# Mutating an antibody Fv against class I hydrophobin 12 of Pleurotus ostreatus

Target, class I hydrophobin 12: QCNTGPVQCCDHTQQASGPTTLTGIGEVDLGDTSTLIAYGNCSPVLPVLGGPKCQGQTVCCDNTEFEGLVNVGCTNVAV

Starting Fv: VH: EVQLQESGAELMKPGASVKISCKATGYTYTNSPMEWIKQRPGHSLEWIGEIIPQSGSAYYNEKVKGKVTFTADASSNTAYMQLSSLTSEDSAVYYCARLDNEERYWGQGTTLTVSS VL: DIELTQSPATLSVTPGDSVSLSCRASQSVSKFLHWYQQKSHESPRLLIKYATTLASGIPSRFSGSGSGTDFTLSINSVETEDFGVYFCQQHRRSPSTFGGGTKLDIK

Co-folded model of the target and the binder:
């Protein structure tokens, strides 16, 4: 379950810190602490039987950065 | 030390297609994108786009839509750029570039000449 | 797309002079602005990364400053090997863009 909002389905996830280049977006500085980020065609998903499957990664994230383009503070979730 | 080796110079006629390659060795990060940059004589550098050789995931500058196609061979960490329907506007030096350990490395450039 | 405007277009100096080259972005690129040197018939060479950090192997006479929209590349005591064209590049947002360049002529 995701207490911070809907579970997101995103094309890319990576564990990153400091200056990082995100394909198709650009450069970000994630600070000193490593965090899981998720980006790329992110959309909310419903964990329902028979619903659309996520072809990427499903994550639960704390916040967004970069005008909503990048989810930060993410955790991989089972759906 | 990262080294990027591009394919050799090309002399082409208008309307043809060409495929330029860029092989990377000595890199630390396998998921770094390979970037492509165009430089016409007397002009600045123009970013064409990028591809991640391991996944084939690519992003294109809108200005090259329909002109350029990226492919890659993950096993050899080689990126390819195909240009189609060549015109004299495509005559330029084409560079590949790659970020590794916060440093950007460049290939030696491939000169493409399109001449009737 | 973020436009980068470099000035001056051409700068002629005597070896030993100190110079500053300007790059101005149409919108903030934060620190994600990089400087390159390109000599005739060569690929670009990274000089300054992230606005202020000297790239590996680059002489300390080169330095960068600025953040946001206004950036400066400084060369302290220009040497004859420094002539060429200098470009700024941003990749704060795709597509990455380059400035038009400043040609440094040694006089």
């Amino acid at each position: 379950q995701c207490n911070t909002g809907p579970v997101q389905c995103c094309d890319h996830t990576q564990q990153a810190s400091g200056p990082t280049t995100l394909t198709g977006i650009g450069e970000v500085d994630l600070g000193d602490t490593s965090t899981l980020i998720a980006y790329g065609n992110c959309s909310p998903v419903l964990p329902v039987l028979g619903g659309p499957k996520c072809q990427g990664q499903t994550v639960c994230c704390d916040n967004t950065e970069f005008e909503g383009l990048v989810n930060v503070g993410c955790t991989n979730v089972a759906v | 030390e990262v080294q990027l080796q591009e394919s050799g110079a090309e002399l082409m006629k208008p309307g043809a297609s060409v495929k330029i390659s860029c092989k990377a060795t000595g890199y630390t990060y396998t998921n770094s994108p390979m970037e492509w940059i165009k430089q016409r004589p007397g002009h600045s550098l123009e970013w064409i786009g990028e591809i991640i050789p391991q996944s084939g995931s690519a992003y294109y500058n809108e200005k090259v839509k329909g002109k350029v196609t990226f492919t890659a061979d993950a096993s050899s960490n080689t990126a390819y750029m195909q240009l189609s329907s060549l015109t004299s506007e495509d005559s330029a030096v084409y560079y590949c570039a790659r970020l590794d350990n916060e440093e950007r490395y460049w290939g030696q450039g491939t000169t493409l000449t399109v001449s009737s | 797309d973020i436009e980068l405007t470099q000035s001056p277009a051409t700068l002629s100096v005597t070896p030993g002079d100190s110079v500053s080259l300007s790059c101005r972005a149409s919108q903030s690129v934060s620190k994600f602005l990089h400087w390159y040197q390109q000599k005739s018939h060569e690929s670009p060479r990274l000089l300054i990364k992230y606005a202020t950090t000297l790239a590996s192997g680059i002489p300390s006479r080169f330095s960068g400053s600025g953040s946001g929209t206004d950036f400066t590349l400084s060369i302290n005591s220009v040497e004859t090997e420094d002539f060429g064209v200098y470009f700024c590049q941003q990749h704060r947002r795709s597509p990455s863009t380059f400035g038009g360049g400043t040609k440094l002529d040694i006089k």

Numbering is sequential along each chain and follows no antibody scheme. All structures and binding effects here were computed, and none was measured.

The Fv started on a stretch of target strand and loop running from Pro19 to Asp29. Heavy-chain Glu50, Ile52 and Tyr59 met the loop at target Thr23 and Gly24, while light-chain Ser94 and His91 made backbone hydrogen bonds with target Ile25 and Glu27. Light-chain Phe32, His34 and Arg92 also gathered around Glu27, and light-chain Lys31 and Arg93 formed salt bridges with target Asp29 and Glu67, respectively.

## 1. Light-chain F32Y/H34A

The F32Y/H34A variant was predicted to bind less tightly than the running best, at this point the starting Fv. In CDR-L1, Phe32 had lain against target Glu27, Val28 and Asp29, and His34 had hydrogen-bonded to Glu27. The candidate could not be placed reliably. Alanine cannot supply that hydrogen bond, which may have mattered, although the added tyrosine hydroxyl could also have contributed.

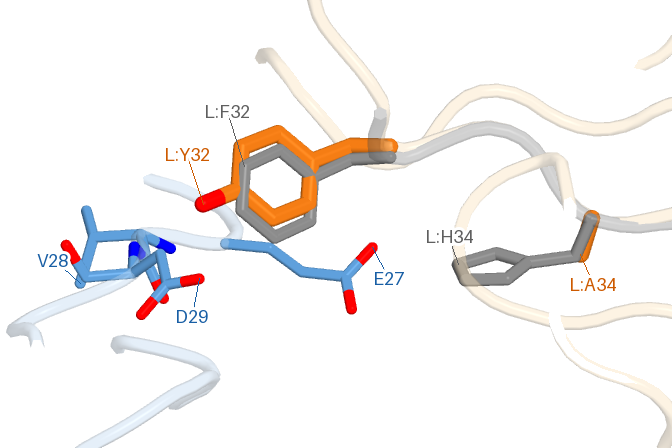
Light-chain F32Y/H34A overlaid on the earlier pose near target Glu27, Val28 and Asp29, with old side chains gray, new ones orange and target residues blue. In every panel, a dashed line is a polar contact in that particular model; a bond that most other predictions lack is treated as absent in the text.

## 2. Heavy-chain S57Y with light-chain H91Q

With S57Y/H91Q, the modelled binder held the target less firmly. Ser57 in CDR-H2 had only grazed target His12, whereas His91 in CDR-L3 had rested on target Glu27 and bonded to its backbone. No dependable pose emerged. Glutamine retains the backbone atoms, so any harm probably came from losing the histidine ring or from fitting a bulky tyrosine at 57.

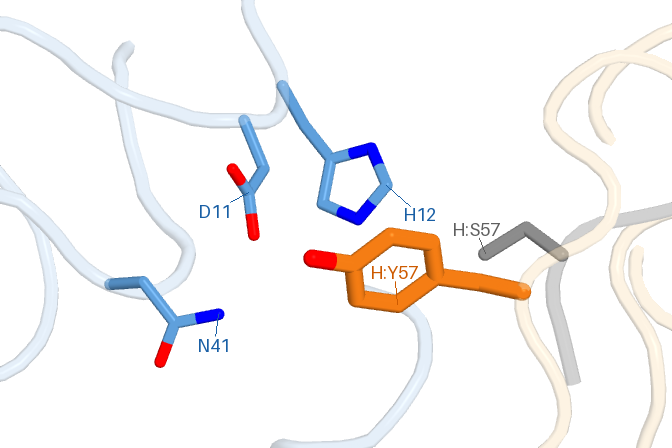
Heavy-chain S57Y superimposed on the earlier pose, beside target Asp11, His12 and Asn41.

## 3. Heavy-chain E50S/S57N with light-chain R92L

Together, E50S/S57N/R92L had a roughly neutral influence on predicted binding, and the running best stayed. The pose changed, however. Glu50 had touched target Thr23 and hydrogen-bonded to the Gly24 backbone, but Ser50 found no lasting partner. Asn57 reached the backbone of target Thr4 and Pro6 and lay against Gly5 and Gln8. Leu92 gave up the arginine's bond to target Glu27, kept contact with Phe66 and bonded to its backbone. The tie therefore said little about whether these residues suited the original arrangement.

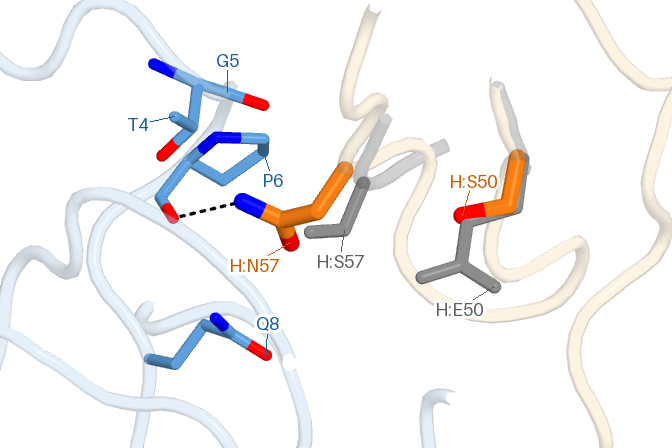
Heavy-chain S57N and E50S with target Thr4, Gly5, Pro6 and Gln8, the old binder being overlaid on the new pose.

## 4. Heavy-chain E50S/Y59H

Following E50S/Y59H, the computed complex was less stable. Both CDR-H2 residues had addressed the same target loop, with Glu50 bonding to Gly24 and Tyr59 lying over it. The candidate's placement was uncertain. Glycine leaves its backbone exposed to polar groups and flat rings, and the smaller replacements may have covered it poorly.

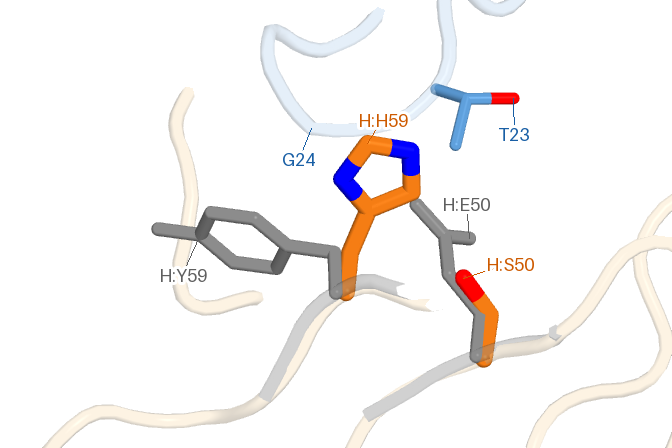
Heavy-chain E50S/Y59H set onto the earlier pose at target Thr23 and Gly24.

## 5. Heavy-chain I52H with light-chain K31Y/F32R

The binder bearing I52H/K31Y/F32R was expected to stick worse than the running best. Ile52 had contacted target Thr23, Lys31 had paired with Asp29, and Phe32 had covered Glu27 through Asp29. Arginine might seem a natural partner for this acidic strand, but no trustworthy pose resulted. Giving up both an existing salt bridge and an aromatic surface may have outweighed anything it offered.

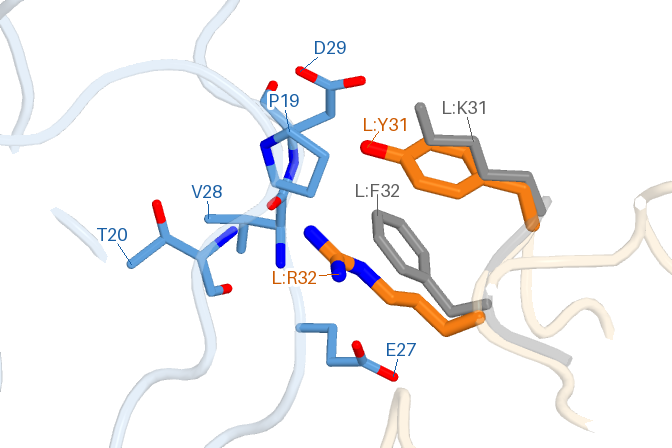
Light-chain K31Y/F32R overlaid on the earlier pose, with target Pro19, Thr20, Glu27, Val28 and Asp29.

## 6. Heavy-chain L99V with light-chain F32L

The L99V/F32L variant may well bind less tightly than the running best, according to the prediction. Leu99 in CDR-H3 had merely brushed target Thr21, so Phe32 had more contact to lose. The new contacts could not be assigned with confidence. Leucine is hydrophobic but lacks a flat face, suggesting that shape mattered along the target strand, though L99V could not be excluded.

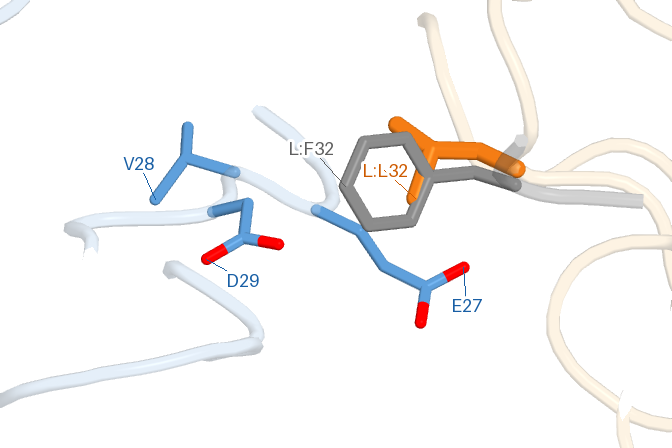
Light-chain F32L placed on the earlier pose against target Glu27, Val28 and Asp29.

## 7. Heavy-chain S32N/I52V/S57G

S32N/I52V/S57G gave a tighter predicted binder, which became the running best. Ser32 in CDR-H1 had made no consistent contact, while the longer Asn32 hydrogen-bonded to the backbone of target Thr21. Val52 preserved the contact with Thr23, and Gly57 lightly touched His12 and Thr23. The new hydrogen bond was a plausible source of the gain, but the smaller CDR-H2 residues may also have eased the fit.

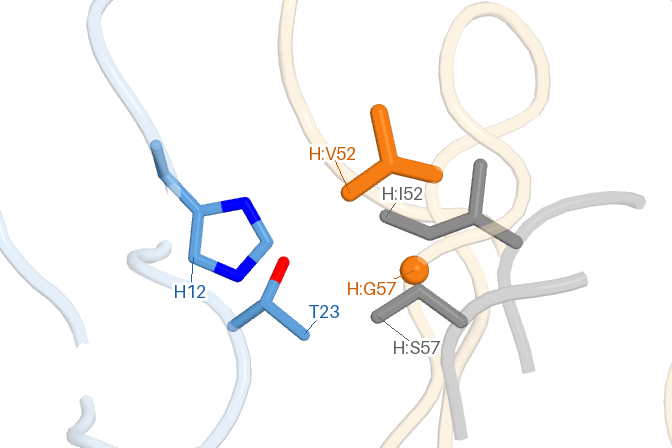
Heavy-chain I52V and S57G next to target His12 and Thr23.

## 8. Heavy-chain E50A/Y59M

With E50A/Y59M, the binder was predicted to hold the target far less firmly. Alanine removed the carboxylate that had bonded to target Gly24, and flexible methionine replaced the ring that had rested there. The model found no convincing pose. As in candidate 4, both positions changed together, so their shares of the loss remained unknown.

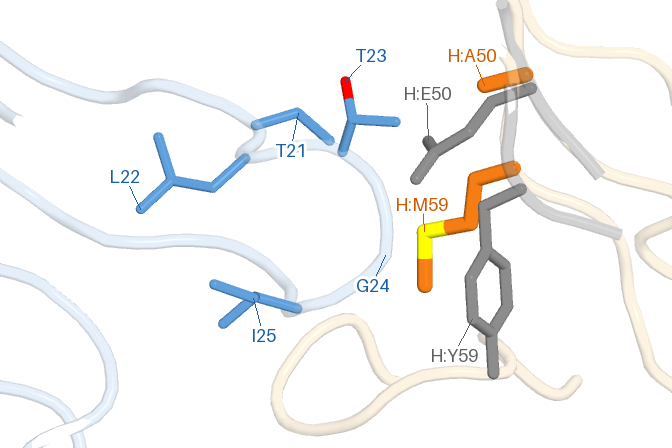
Heavy-chain E50A/Y59M superimposed on the earlier pose along target Thr21 to Ile25.

## 9. Light-chain F32A/S94E

The F32A/S94E pair strongly disfavored binding in the model. Phe32 had covered target Glu27 through Asp29, while Ser94 in CDR-L3 had nestled against Gly24 and Ile25, bonding to the latter's backbone. The candidate had no reliable placement. Alanine stripped away the ring, and glutamate brought negative charge toward an already acidic site; either could have been costly.

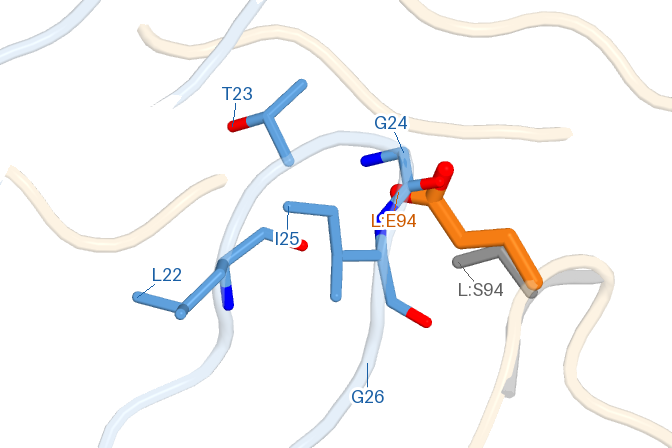
Light-chain S94E overlaid on the earlier pose beside target Leu22 to Gly26.

## 10. Heavy-chain V52I with light-chain H91R

Following V52I/H91R, the predicted complex was about equally stable, and neither mutation was kept. Ile52 touched target Thr23 just as valine had. Arg91 preserved the histidine's contacts with target Glu27 and added a salt bridge. Heavy-chain Tyr59 also gained a hydrogen bond to target His12 and contact with Thr23, and light-chain Arg92 regained its bond to the Glu27 backbone. These additions brought no clear benefit, and the contacts did not explain why.

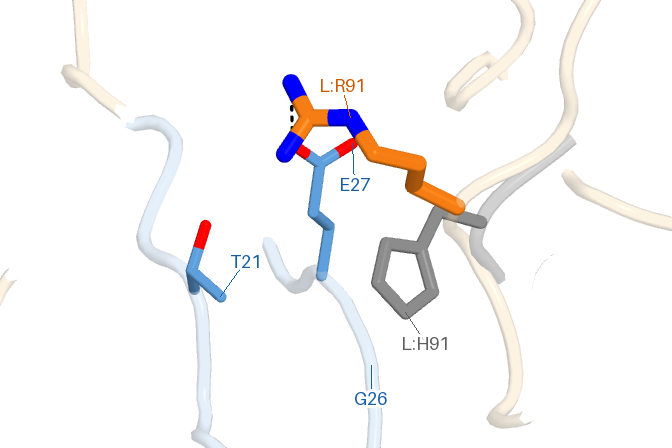
Light-chain H91R with target Thr21, Gly26 and Glu27.

## 11. Heavy-chain L99Q with light-chain F32Y

The binder bearing L99Q/F32Y stuck worse than the running best in the prediction. Gln99 exchanged leucine's contact with target Pro19 for a hydrogen bond to Thr21. Tyr32 stayed against target Glu27 and Val28 but now met Asp29 through a hydrogen bond to its backbone, and light-chain Arg92 again bonded to Glu27. Polar groups must shed water to bind, so the new bonds may not have repaid that cost and the lost nonpolar contact.

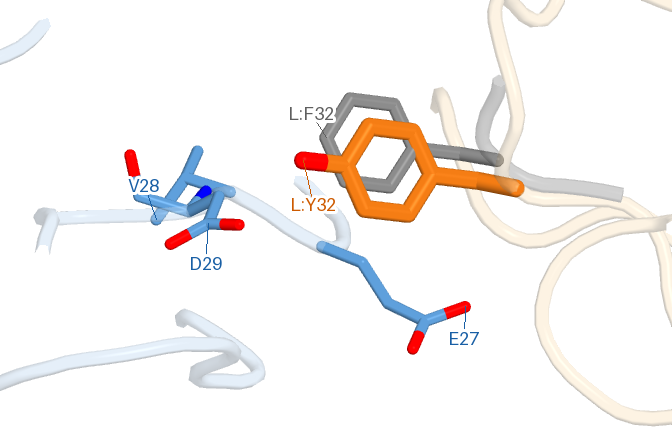
Light-chain F32Y alongside target Glu27, Val28 and Asp29.

## 12. Heavy-chain V52I/Y59S

The V52I/Y59S variant was predicted to bind much less tightly than the running best. Val52 had touched target Thr23 and Tyr59 had covered Gly24, but the candidate's pose was too uncertain to read. Since Ile52 had been tolerated in candidate 10, removal of the tyrosine ring was the likelier cause.

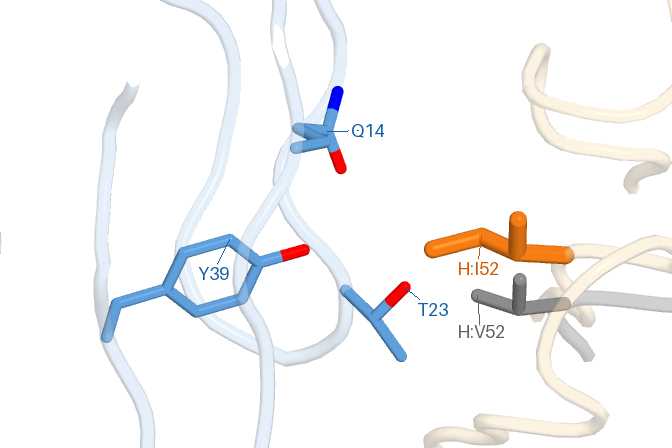
Heavy-chain V52I set onto the earlier pose near target Gln14, Thr23 and Tyr39.

## 13. Heavy-chain P33S/E102K with light-chain H91R

P33S/E102K/H91R gave about as tight a computed binder as the running best and was not carried forward. In CDR-H1, Ser33 lost proline's contact with target Thr21 and only skimmed Thr23. In CDR-H3, Lys102 lost glutamate's contact with target Pro19. Arg91 again formed a salt bridge with Glu27, and light-chain Arg92 bonded to that residue's backbone. Gains and losses may have cancelled, or each may have mattered little.

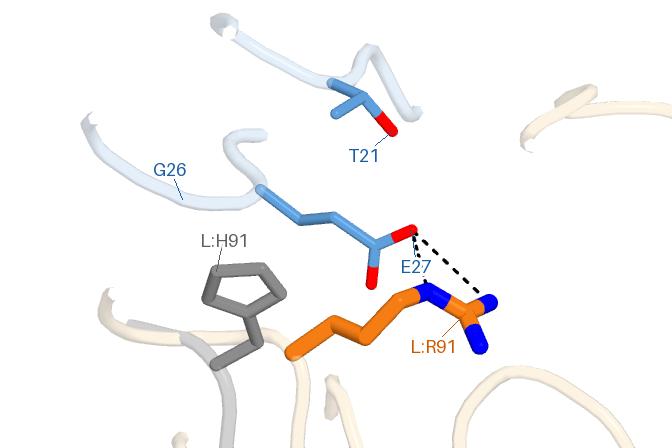
Light-chain H91R facing target Glu27, with Thr21 and Gly26 nearby.

## 14. Heavy-chain Y59H with light-chain Y50R

With Y59H/Y50R, the modelled binder held the target far less firmly. Heavy-chain Tyr59 had lain on target Gly24, while light-chain Tyr50 in CDR-L2 had rested on Pro19 and hydrogen-bonded to Glu27. No credible pose was found. Aromatic rings pack well against proline and glycine, and arginine's charge may have been a poor substitute, although Y59H had also appeared in an earlier loss.

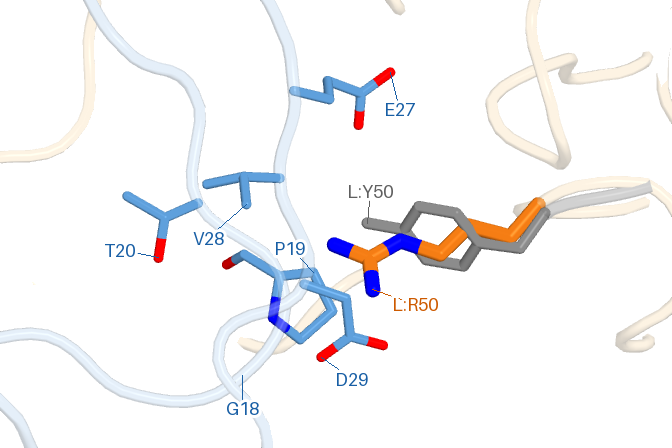
Light-chain Y50R overlaid on the earlier pose, with target Gly18 to Thr20 and Glu27 to Asp29.

## 15. Heavy-chain Y29T/E50D

Y29T/E50D favored binding in the prediction, and this candidate became the running best. Position 29 in CDR-H1 had no persistent target contact before or after. Asp50 stayed against target Thr23 and hydrogen-bonded to it in place of the Gly24 backbone. Heavy-chain Asn32 gained a bond to target Gln14, while heavy-chain Val52 contacted His12 and Ser55 bonded to it. Light-chain Ser94 lost its packing against Ile25. The shorter acid may have let the heavy chain settle closer, though an indirect effect of Thr29 was also possible.

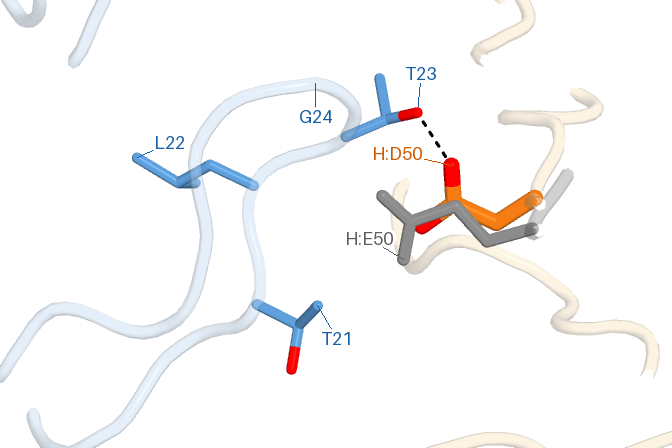
Heavy-chain E50D beside target Thr21, Leu22, Thr23 and Gly24.

## 16. Heavy-chain L99P with light-chain S94Q

Following L99P/S94Q, the computed complex was more stable, and both mutations were kept. Leu99 had only brushed target Pro19, Thr21 and Glu27, whereas Pro99 sat against Thr21. Gln94 retained the backbone bond to target Ile25, extended its contact from Gly24 to the whole Thr23 to Gly26 stretch, and added a hydrogen bond to the Gly24 backbone. Light-chain Arg92 also recovered its bond to Glu27. A neutral amide probably suited this exposed backbone, and proline may have stiffened CDR-H3, but neither was tested alone.

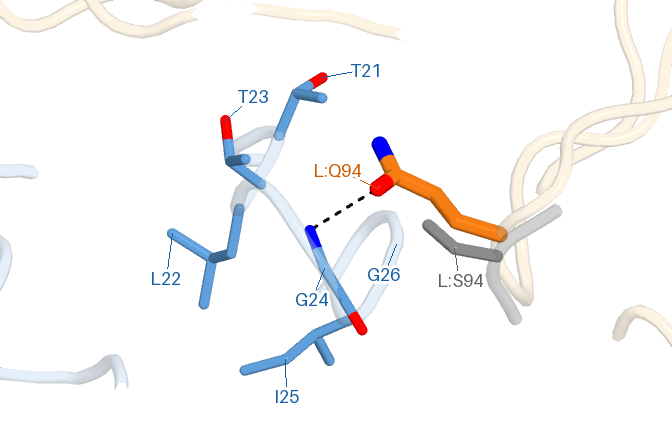
Light-chain S94Q along target Thr21 to Gly26.

## The resulting design and the target's preferences

Candidate 16 was the best overall, carrying heavy-chain Y29T/S32N/E50D/I52V/S57G/L99P and light-chain S94Q. Its predicted binding was far better than that of the starting Fv, although confidence in the interface was only moderate.

Final Fv: VH: EVQLQESGAELMKPGASVKISCKATGYTTTNNPMEWIKQRPGHSLEWIGDIVPQSGGAYYNEKVKGKVTFTADASSNTAYMQLSSLTSEDSAVYYCARPDNEERYWGQGTTLTVSS VL: DIELTQSPATLSVTPGDSVSLSCRASQSVSKFLHWYQQKSHESPRLLIKYATTLASGIPSRFSGSGSGTDFTLSINSVETEDFGVYFCQQHRRQPSTFGGGTKLDIK

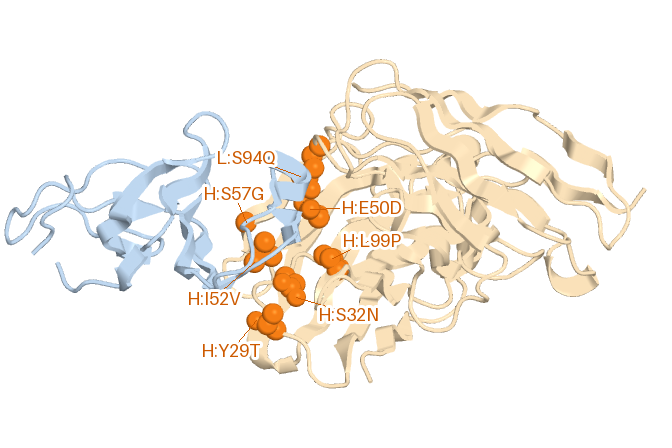
The whole final complex, with the target pale blue, the binder pale orange and side chains that differ from the start as orange spheres.

The predictions favored keeping aromatic rings on the target's Pro19 to Asp29 stretch: heavy-chain Tyr59 on Gly24, light-chain Phe32 on Glu27 and Val28, and light-chain Tyr50 on Pro19. Every candidate that replaced one of these fared worse, though always with other mutations present. Light-chain His34, His91 and Arg92 supplied hydrogen bonds to Glu27, and light-chain Lys31 supplied a positive charge for Asp29.

Around the target's Thr23 and Gly24 loop, the predictions favored a short acid at heavy-chain 50 and a neutral amide at light-chain 94. Compact heavy-chain residues, Val52 against target His12 and Pro33 and Pro99 against Thr21, completed the fit, with polar heavy-chain Asn32 and Ser55 reaching Gln14 and His12.

On this evidence, the changes to avoid were replacing those rings, cutting heavy-chain 50 down to alanine or serine, and possibly placing an acid at light-chain 94. Adding positive charge near target Glu27 gave no predicted gain in the combinations tried.